The surface our binder covers is made of strands carrying both oily and charged side chains, together with a short neighboring helix and the loops on either side of it. It belongs to a LytR/AlgR family response regulator transcription factor from Flavihumibacter. Every structure and binding effect here is inferred by computation, not observed in an experiment.

The target sequence: MKELVFRTAGKWELVLQEEIQYIESCNKLSKVVTVHREYLLSTPLQVLADHLPPDLFIKVHRSFIVSKLHIRGISKGSVLVADKELPISRLGRSELKQKCRMFV

We start from this helical minibinder of 86 residues: SSFSKEELRNIYDRALEAIKENFDAAALFAAQEASKYGISAIQVVFFLDEVGNKKDLSPEEFAKKFIEFLKEQSKEAKKKKKKKKQ

Backbone model:
Amino acid sequence: MKELVFRTAGKWELVLQEEIQYIESCNKLSKVVTVHREYLLSTPLQVLADHLPPDLFIKVHRSFIVSKLHIRGISKGSVLVADKELPISRLGRSELKQKCRMFV
Amino acid sequence: SSFSKEELRNIYDRALEAIKENFDAAALFAAQEASKYGISAIQVVFFLDEVGNKKDLSPEEFAKKFIEFLKEQSKEAKKKKKKKKQ
């Protein structure tokens, strides 16, 4: 039930951590995908990875951070988050197994 | 409630590190740190908006103001809890 605070286009956005599904790197912007809408941040993905709660958010690929709460499935090279299949690295998969015992 | 000197120094150093990286990192840090003390995200937004309007805010001044913010708002959060409990 904690909000994260993002600054987008001169506005402050309060976003519930539990509503964030994944974050994608897009042309030097970070797209935060939630259950309600998307937010475009000028914050680099690595800055988000370094400052988001590590118990909840896992950087699984150079271009993706996923929320543990919204993982629906895992395959060898991808993770299903909501209805989107996202690529994961071998190291990202290992990190998911370590942090998500019931999924792997 | 009351902060130890060691706790405040740790928070100060982490706030300083975050703002030196960029203001977005500082905002993420501030909201997450303040929540540990019962301070709402909207209260943090008012703080961030106030300090973000200052052109020449040094990283040290940001960290100092954040510490002051935590101490002040932590007292107010506890006051509201006791008032509702009566």
């Amino acid at each position: 039930m904690k909000e994260l605070v993002f600054r987008t286009a001169g506005k402050w956005e309060l976003v519930l951590q539990e509503e964030i599904q994944y974050i994608e790197s897009c042309n030097k912007l970070s797209k935060v995908v939630t259950v309600h809408r998307e937010y475009l941040l000028s914050t680099p993905l690595q800055v988000l990875a370094d400052h988001l709660p590590p118990d909840l958010f896992i950087k699984v690929h150079r271009s993706f951070i996923v929320s543990k709460l919204h993982i629906r499935g895992i395959s060898k090279g991808s993770v299903l988050v909501a209805d989107k299949e996202l690529p994961i690295s071998r190291l990202g998969r290992s990190e998911l197994k370590q942090k998500c015992r019931m999924f792997v | 409630s009351s902060f130890s000197k060691e706790e405040l120094r740790n928070i100060y150093d982490r706030a300083l590190e975050a703002i030196k990286e960029n203001f977005d990192a500082a905002a993420l840090f501030a909201a997450q740190e303040a929540s540990k003390y019962g301070i709402s995200a909207i209260q943090v937004v008012f703080f961030l908006d106030e300090v973000g309007n200052k052109k020449d805010l040094s990283p040290e001044e940001f960290a100092k103001k954040f510490i002051e913010f935590l101490k002040e708002q932590s007292k107010e959060a506890k006051k509201k809890k006791k008032k509702k409990k009566q």

Every mutation is in the binder, and each mutant is built on the running best and compared with it.

## Mutant 1: position 32

Q32K: a worse binder, by prediction. The glutamine, in helix 2, rests against target L4 and P53 and hydrogen bonds to the backbone of target H51. With lysine, the complex has no reliable placement, so we can only suspect that a charge suits this partly oily spot poorly. We keep Q32.

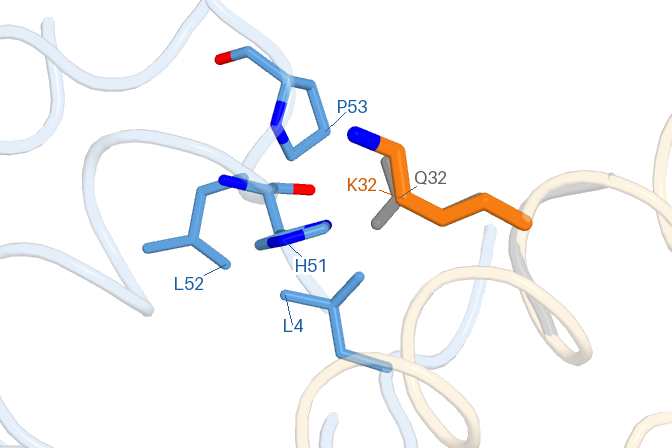
Q32K, laid onto the earlier design's pose near target L4, H51, L52 and P53, with the old side chain gray, the new one orange and target residues blue. The close-ups each come from a single predicted structure, whose polar contacts are dashed; the text goes by what most predictions agree on, which may be fewer bonds.

## Mutant 2: position 73

Looking at Q73K, the predicted binding verdict is neutral. Q73, in helix 4, has no lasting contact with the target, which may explain the indifference, although the mutant's docking is uncertain. The running best stands.

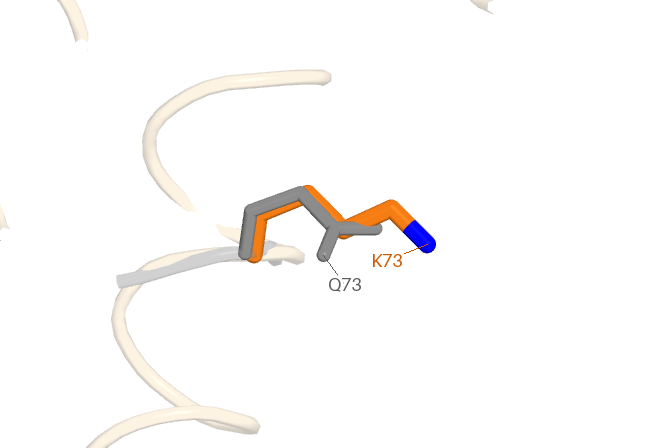
Q73K, with no target residue near enough to draw.

## Mutant 3: position 27

Predicted affinity following A27L turns out lower. The alanine in helix 2 lies against target W12. The leucine mutant settles into no dependable pose, perhaps because there is too little room beside that large ring. We set it aside.

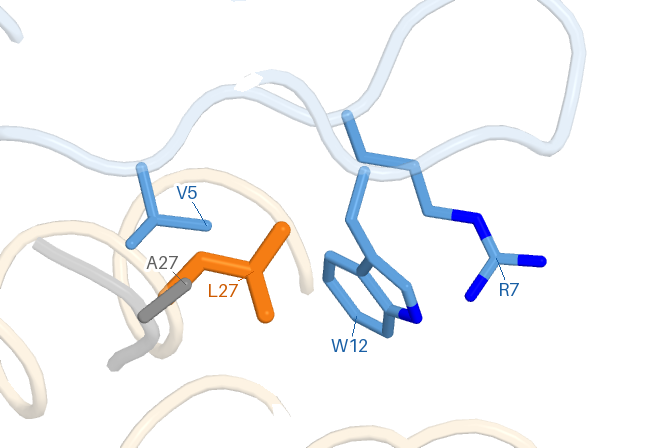
A27L beside target V5, R7 and W12.

## Mutant 4: position 41

Consider A41L, which tends to worsen modelled binding. A41 sits in the loop before helix 3 and touches target E3. We cannot trust the new pose, but a larger, oily group may fit badly beside that glutamate. Alanine stays.

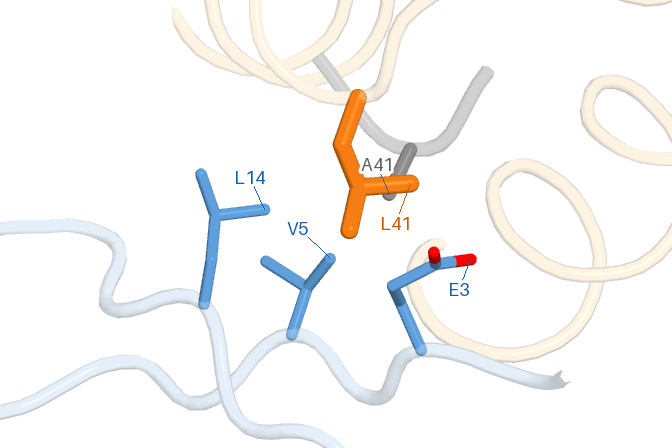
A41L beside target E3, V5 and L14.

## Mutant 5: position 45

V45L leaves the binder's predicted hold looser than the running best's. From helix 3, valine nestles against target V5, W12 and L14, a hydrophobic patch. Leucine is also oily, so shape is the likelier problem, though its contacts are unresolved. We retain valine.

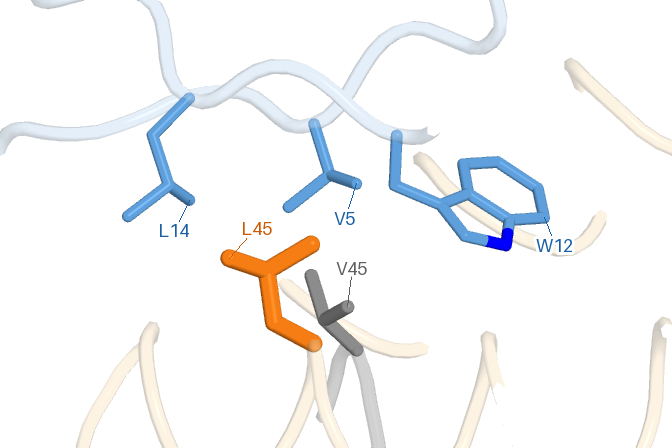
V45L among target V5, W12 and L14.

## Mutant 6: position 41

Computed binding after A41W deteriorates. Tryptophan replaces the small loop alanine against target E3, and no convincing complex emerges. Taken with A41L, this suggests that space here is limited. The starting design remains the running best.

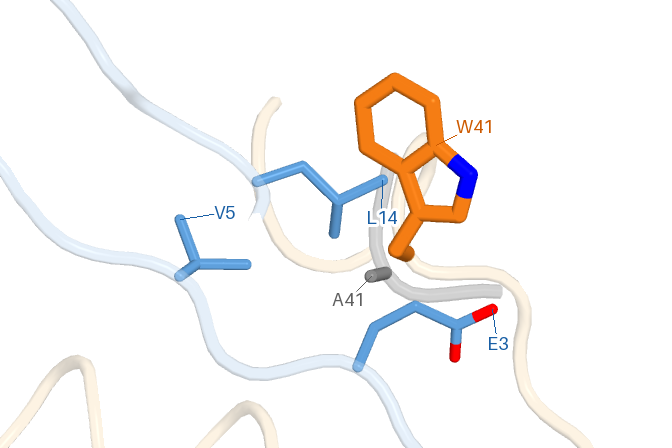
A41W near target E3, V5 and L14.

## Mutant 7: positions 25 and 28

A25L with L28V: a worse predicted binder. Both original residues, in helix 2, lean on target H51, and L28 also meets target F6. One side chain grows while the other shrinks, and without a trustworthy pose we cannot blame either alone. Neither is kept.

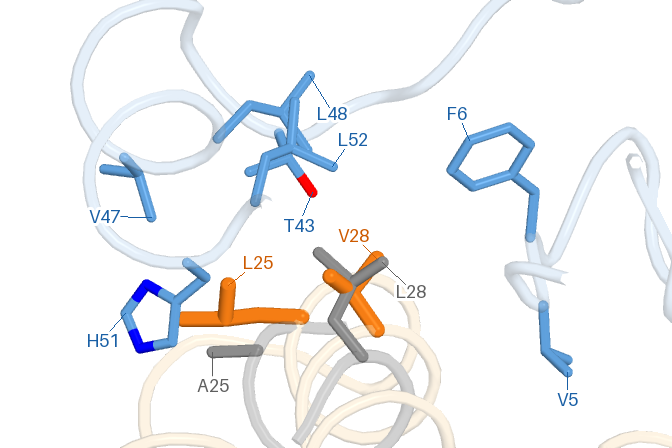
L28V and A25L, with target F6, V47, H51 and their neighbors.

## Mutant 8: position 42

Looking at I42K, the computed verdict on binding is favorable. The isoleucine in helix 3 only grazes target L14, whereas lysine lies against it. Lysine's long hydrocarbon stem can plausibly cover the leucine while its charged tip stays in water. This becomes the running best.

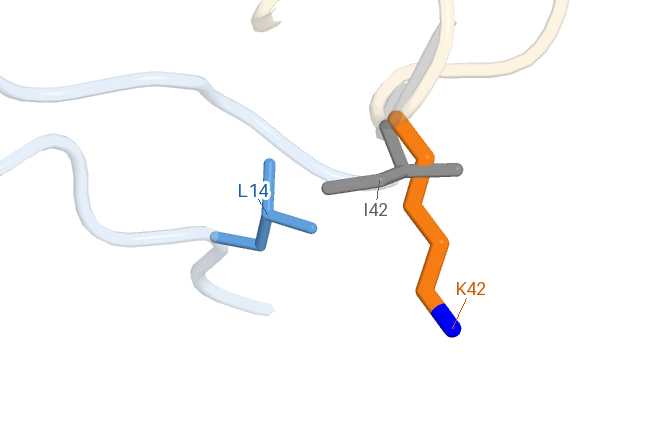
I42K beside target L14.

## Mutant 9: positions 28 and 42

Affinity following L28I and K42P is predicted to be lower. Residue 28 keeps target H51 but trades target F6 for L4, and proline still touches target L14. Binder S35 and A41 pick up target K2 and L14, respectively, while binder Q32 loses target L4 and its hydrogen bond to the H51 backbone.

Those losses may outweigh the gains, but we cannot separate the two mutations. We keep L28 and K42.

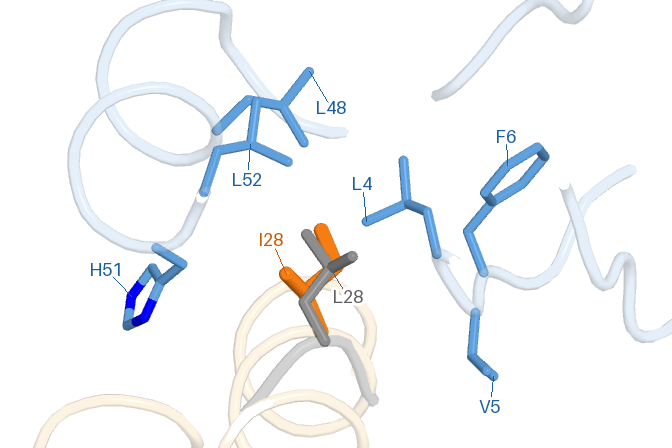
L28I, with target L4, F6, H51 and nearby residues.

## Mutant 10: positions 31 and 41

Consider A31G with A41T, a pair that tends to weaken predicted binding. A31, in helix 2, contacts target V5, and A41 contacts target E3. Glycine removes a methyl group, and threonine adds bulk to the loop. Either could matter, and the mutant's placement is too doubtful to tell. Both alanines stay.

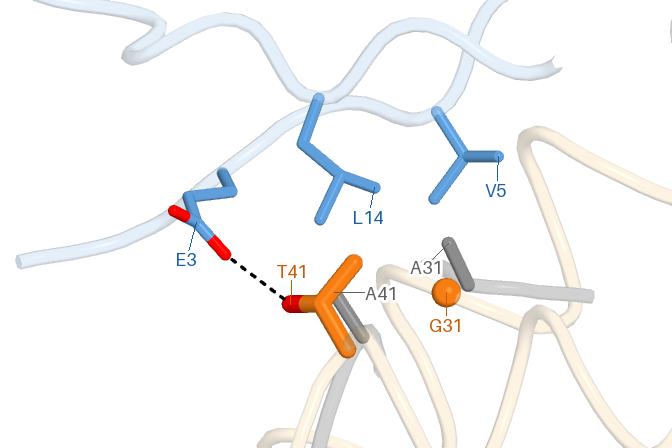
A41T and A31G near target E3, V5 and L14.

## Mutant 11: positions 28 and 48

L28M with L48E leaves the modelled hold far looser than the running best's. Binder L28 meets target F6 and H51, while binder L48, in helix 3, meets target W12. No credible pose survives. Putting a charge against tryptophan could be costly, but methionine may contribute too. We discard both.

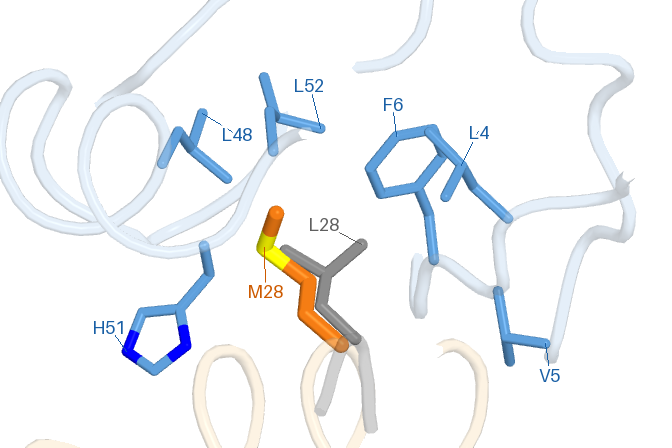
L28M, laid onto the earlier design's pose near target F6, H51 and their neighbors.

## Mutant 12: position 27

Predicted binding after A27G improves. Alanine presses on target W12, whereas glycine just brushes target V5 and W12, and binder D24 gains contact with target R7. Since leucine fares worse here, we might infer that removing the side chain lets helix 2 seat more comfortably. G27 joins K42 in the running best.

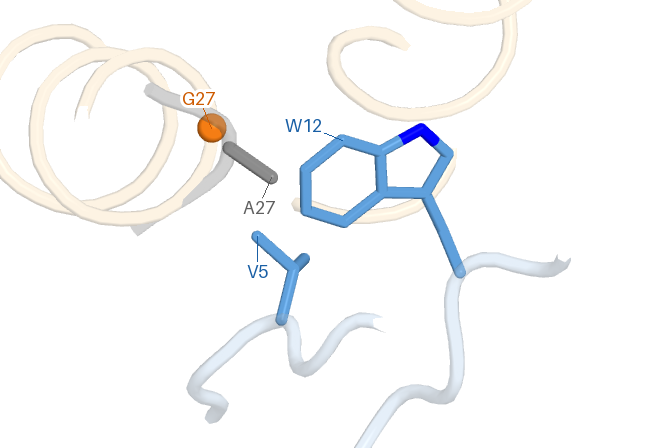
A27G beside target V5 and W12.

## Mutant 13: positions 24 and 32

D24E with Q32D: a worse binder in the model. At position 24, in helix 2, glutamate keeps target R7 but exchanges the contact and hydrogen bond with target T43 for a hydrogen bond to S42. D32 forms a salt bridge with target K2 and touches H51, giving up target L4, P53 and the backbone hydrogen bond.

Binder E21 moves away from the like-charged target D50, but it also loses target H51, as does binder A25. The new salt bridge apparently does not compensate, and we keep neither mutation.

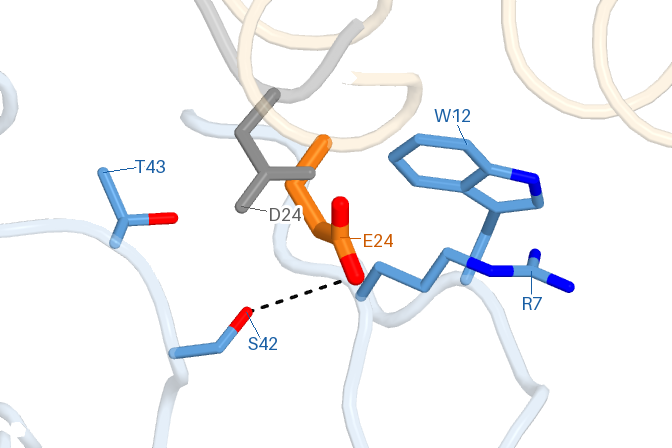
D24E, with target R7, W12, S42 and T43.

## Mutant 14: positions 28 and 32

Looking at L28V with Q32V, the predicted verdict is favorable. V28 preserves the contacts with target F6 and H51. V32 retains only target P53, a reasonable partner for an oily side chain. Binder F29 gains target H51, while binder F23 loses target R7 and binder D24 loses target T43.

Two compact side chains may fit this surface better, but L28V also appears in the unsuccessful mutant 7, so the credit belongs to the pair. We carry both forward.

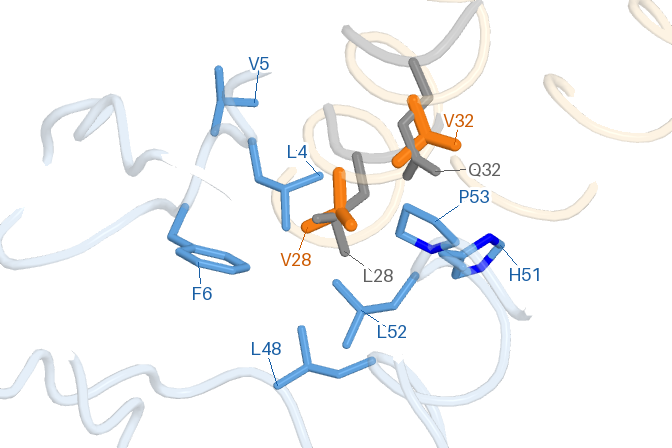
L28V and Q32V, with target L4, F6, H51, P53 and their neighbors.

## Mutant 15: position 28

Computed affinity following V28I turns out essentially unchanged. Isoleucine touches target F6 and H51 just as valine does. Binder D24 regains its hydrogen bond to target T43 and binder K42 regains L14, while binder F29 loses target H51 and binder V45 loses V5 and L14. These shifts may roughly cancel, and valine stays.

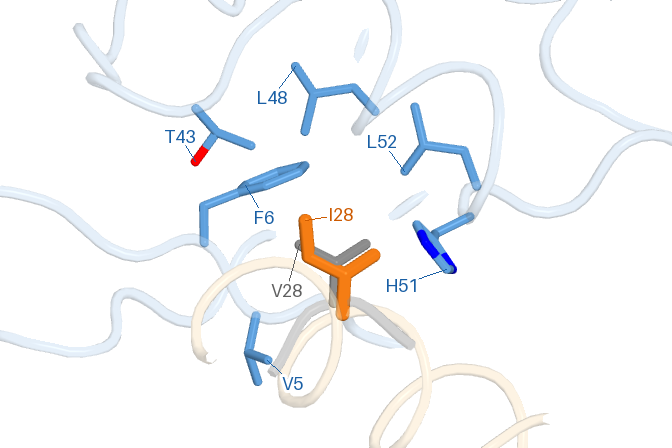
V28I, with target F6, T43, H51 and nearby residues.

## Mutant 16: positions 21 and 26

Consider E21Q with A26V, which tends to improve predicted binding. E21, in helix 1, hydrogen bonds to target H51 but sits near the like charge of target D50. Neutral glutamine hydrogen bonds to both and rests on target V47. Position 26, in helix 2, makes no persistent target contact as either residue.

Binder V28 also gains target L52 and a backbone-to-backbone hydrogen bond with target V5, and binder K42 returns to target L14. Relief of charge repulsion is a plausible explanation, though A26V could help indirectly. Both are kept.

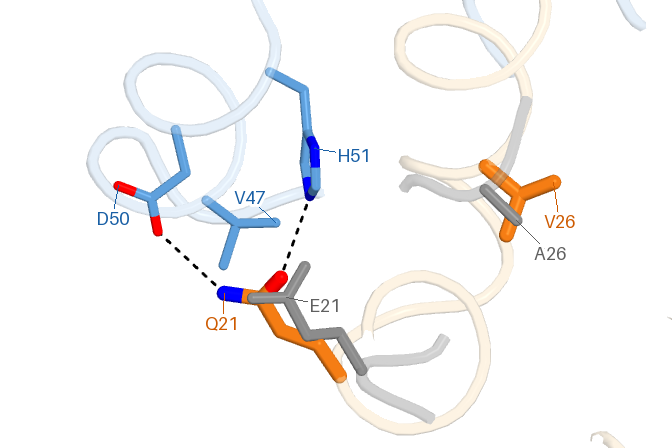
E21Q and A26V, with target V47, D50 and H51.

## What this target wants

Mutant 16 is the overall best, carrying E21Q, A26V, A27G, L28V, Q32V and I42K. Its interface is modelled with confidence, and its predicted binding is far better than the starting design's.

Its sequence: SSFSKEELRNIYDRALEAIKQNFDAVGVFAAVEASKYGISAKQVVFFLDEVGNKKDLSPEEFAKKFIEFLKEQSKEAKKKKKKKKQ

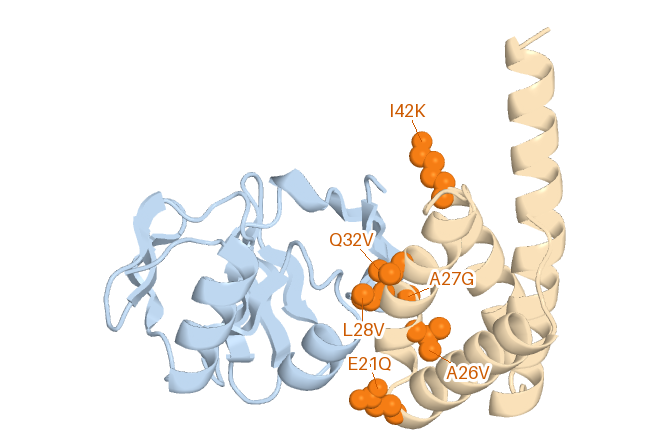
The whole final complex, with the target pale blue, the binder pale orange and side chains that differ from the start as orange spheres.

On the target's strands, the predictions favor hydrophobic cover for V5, W12 and L14, supplied by binder F23, A31, V45, L48 and the stem of K42. Around target F6, H51 and P53, they favor compact, oily residues at binder positions 28 and 32, with F29 alongside. The polar contacts come from binder Q21, neutral and hydrogen bonding to target D50 and H51, and binder D24, which meets target R7 and S42.

They favor glycine at binder position 27 and alanine at 41, and disfavor extra bulk at either, leucine at 45 and lysine at 32. More tentatively, since the evidence comes from paired mutations, they argue against acidic side chains at binder positions 21, 32 and 48.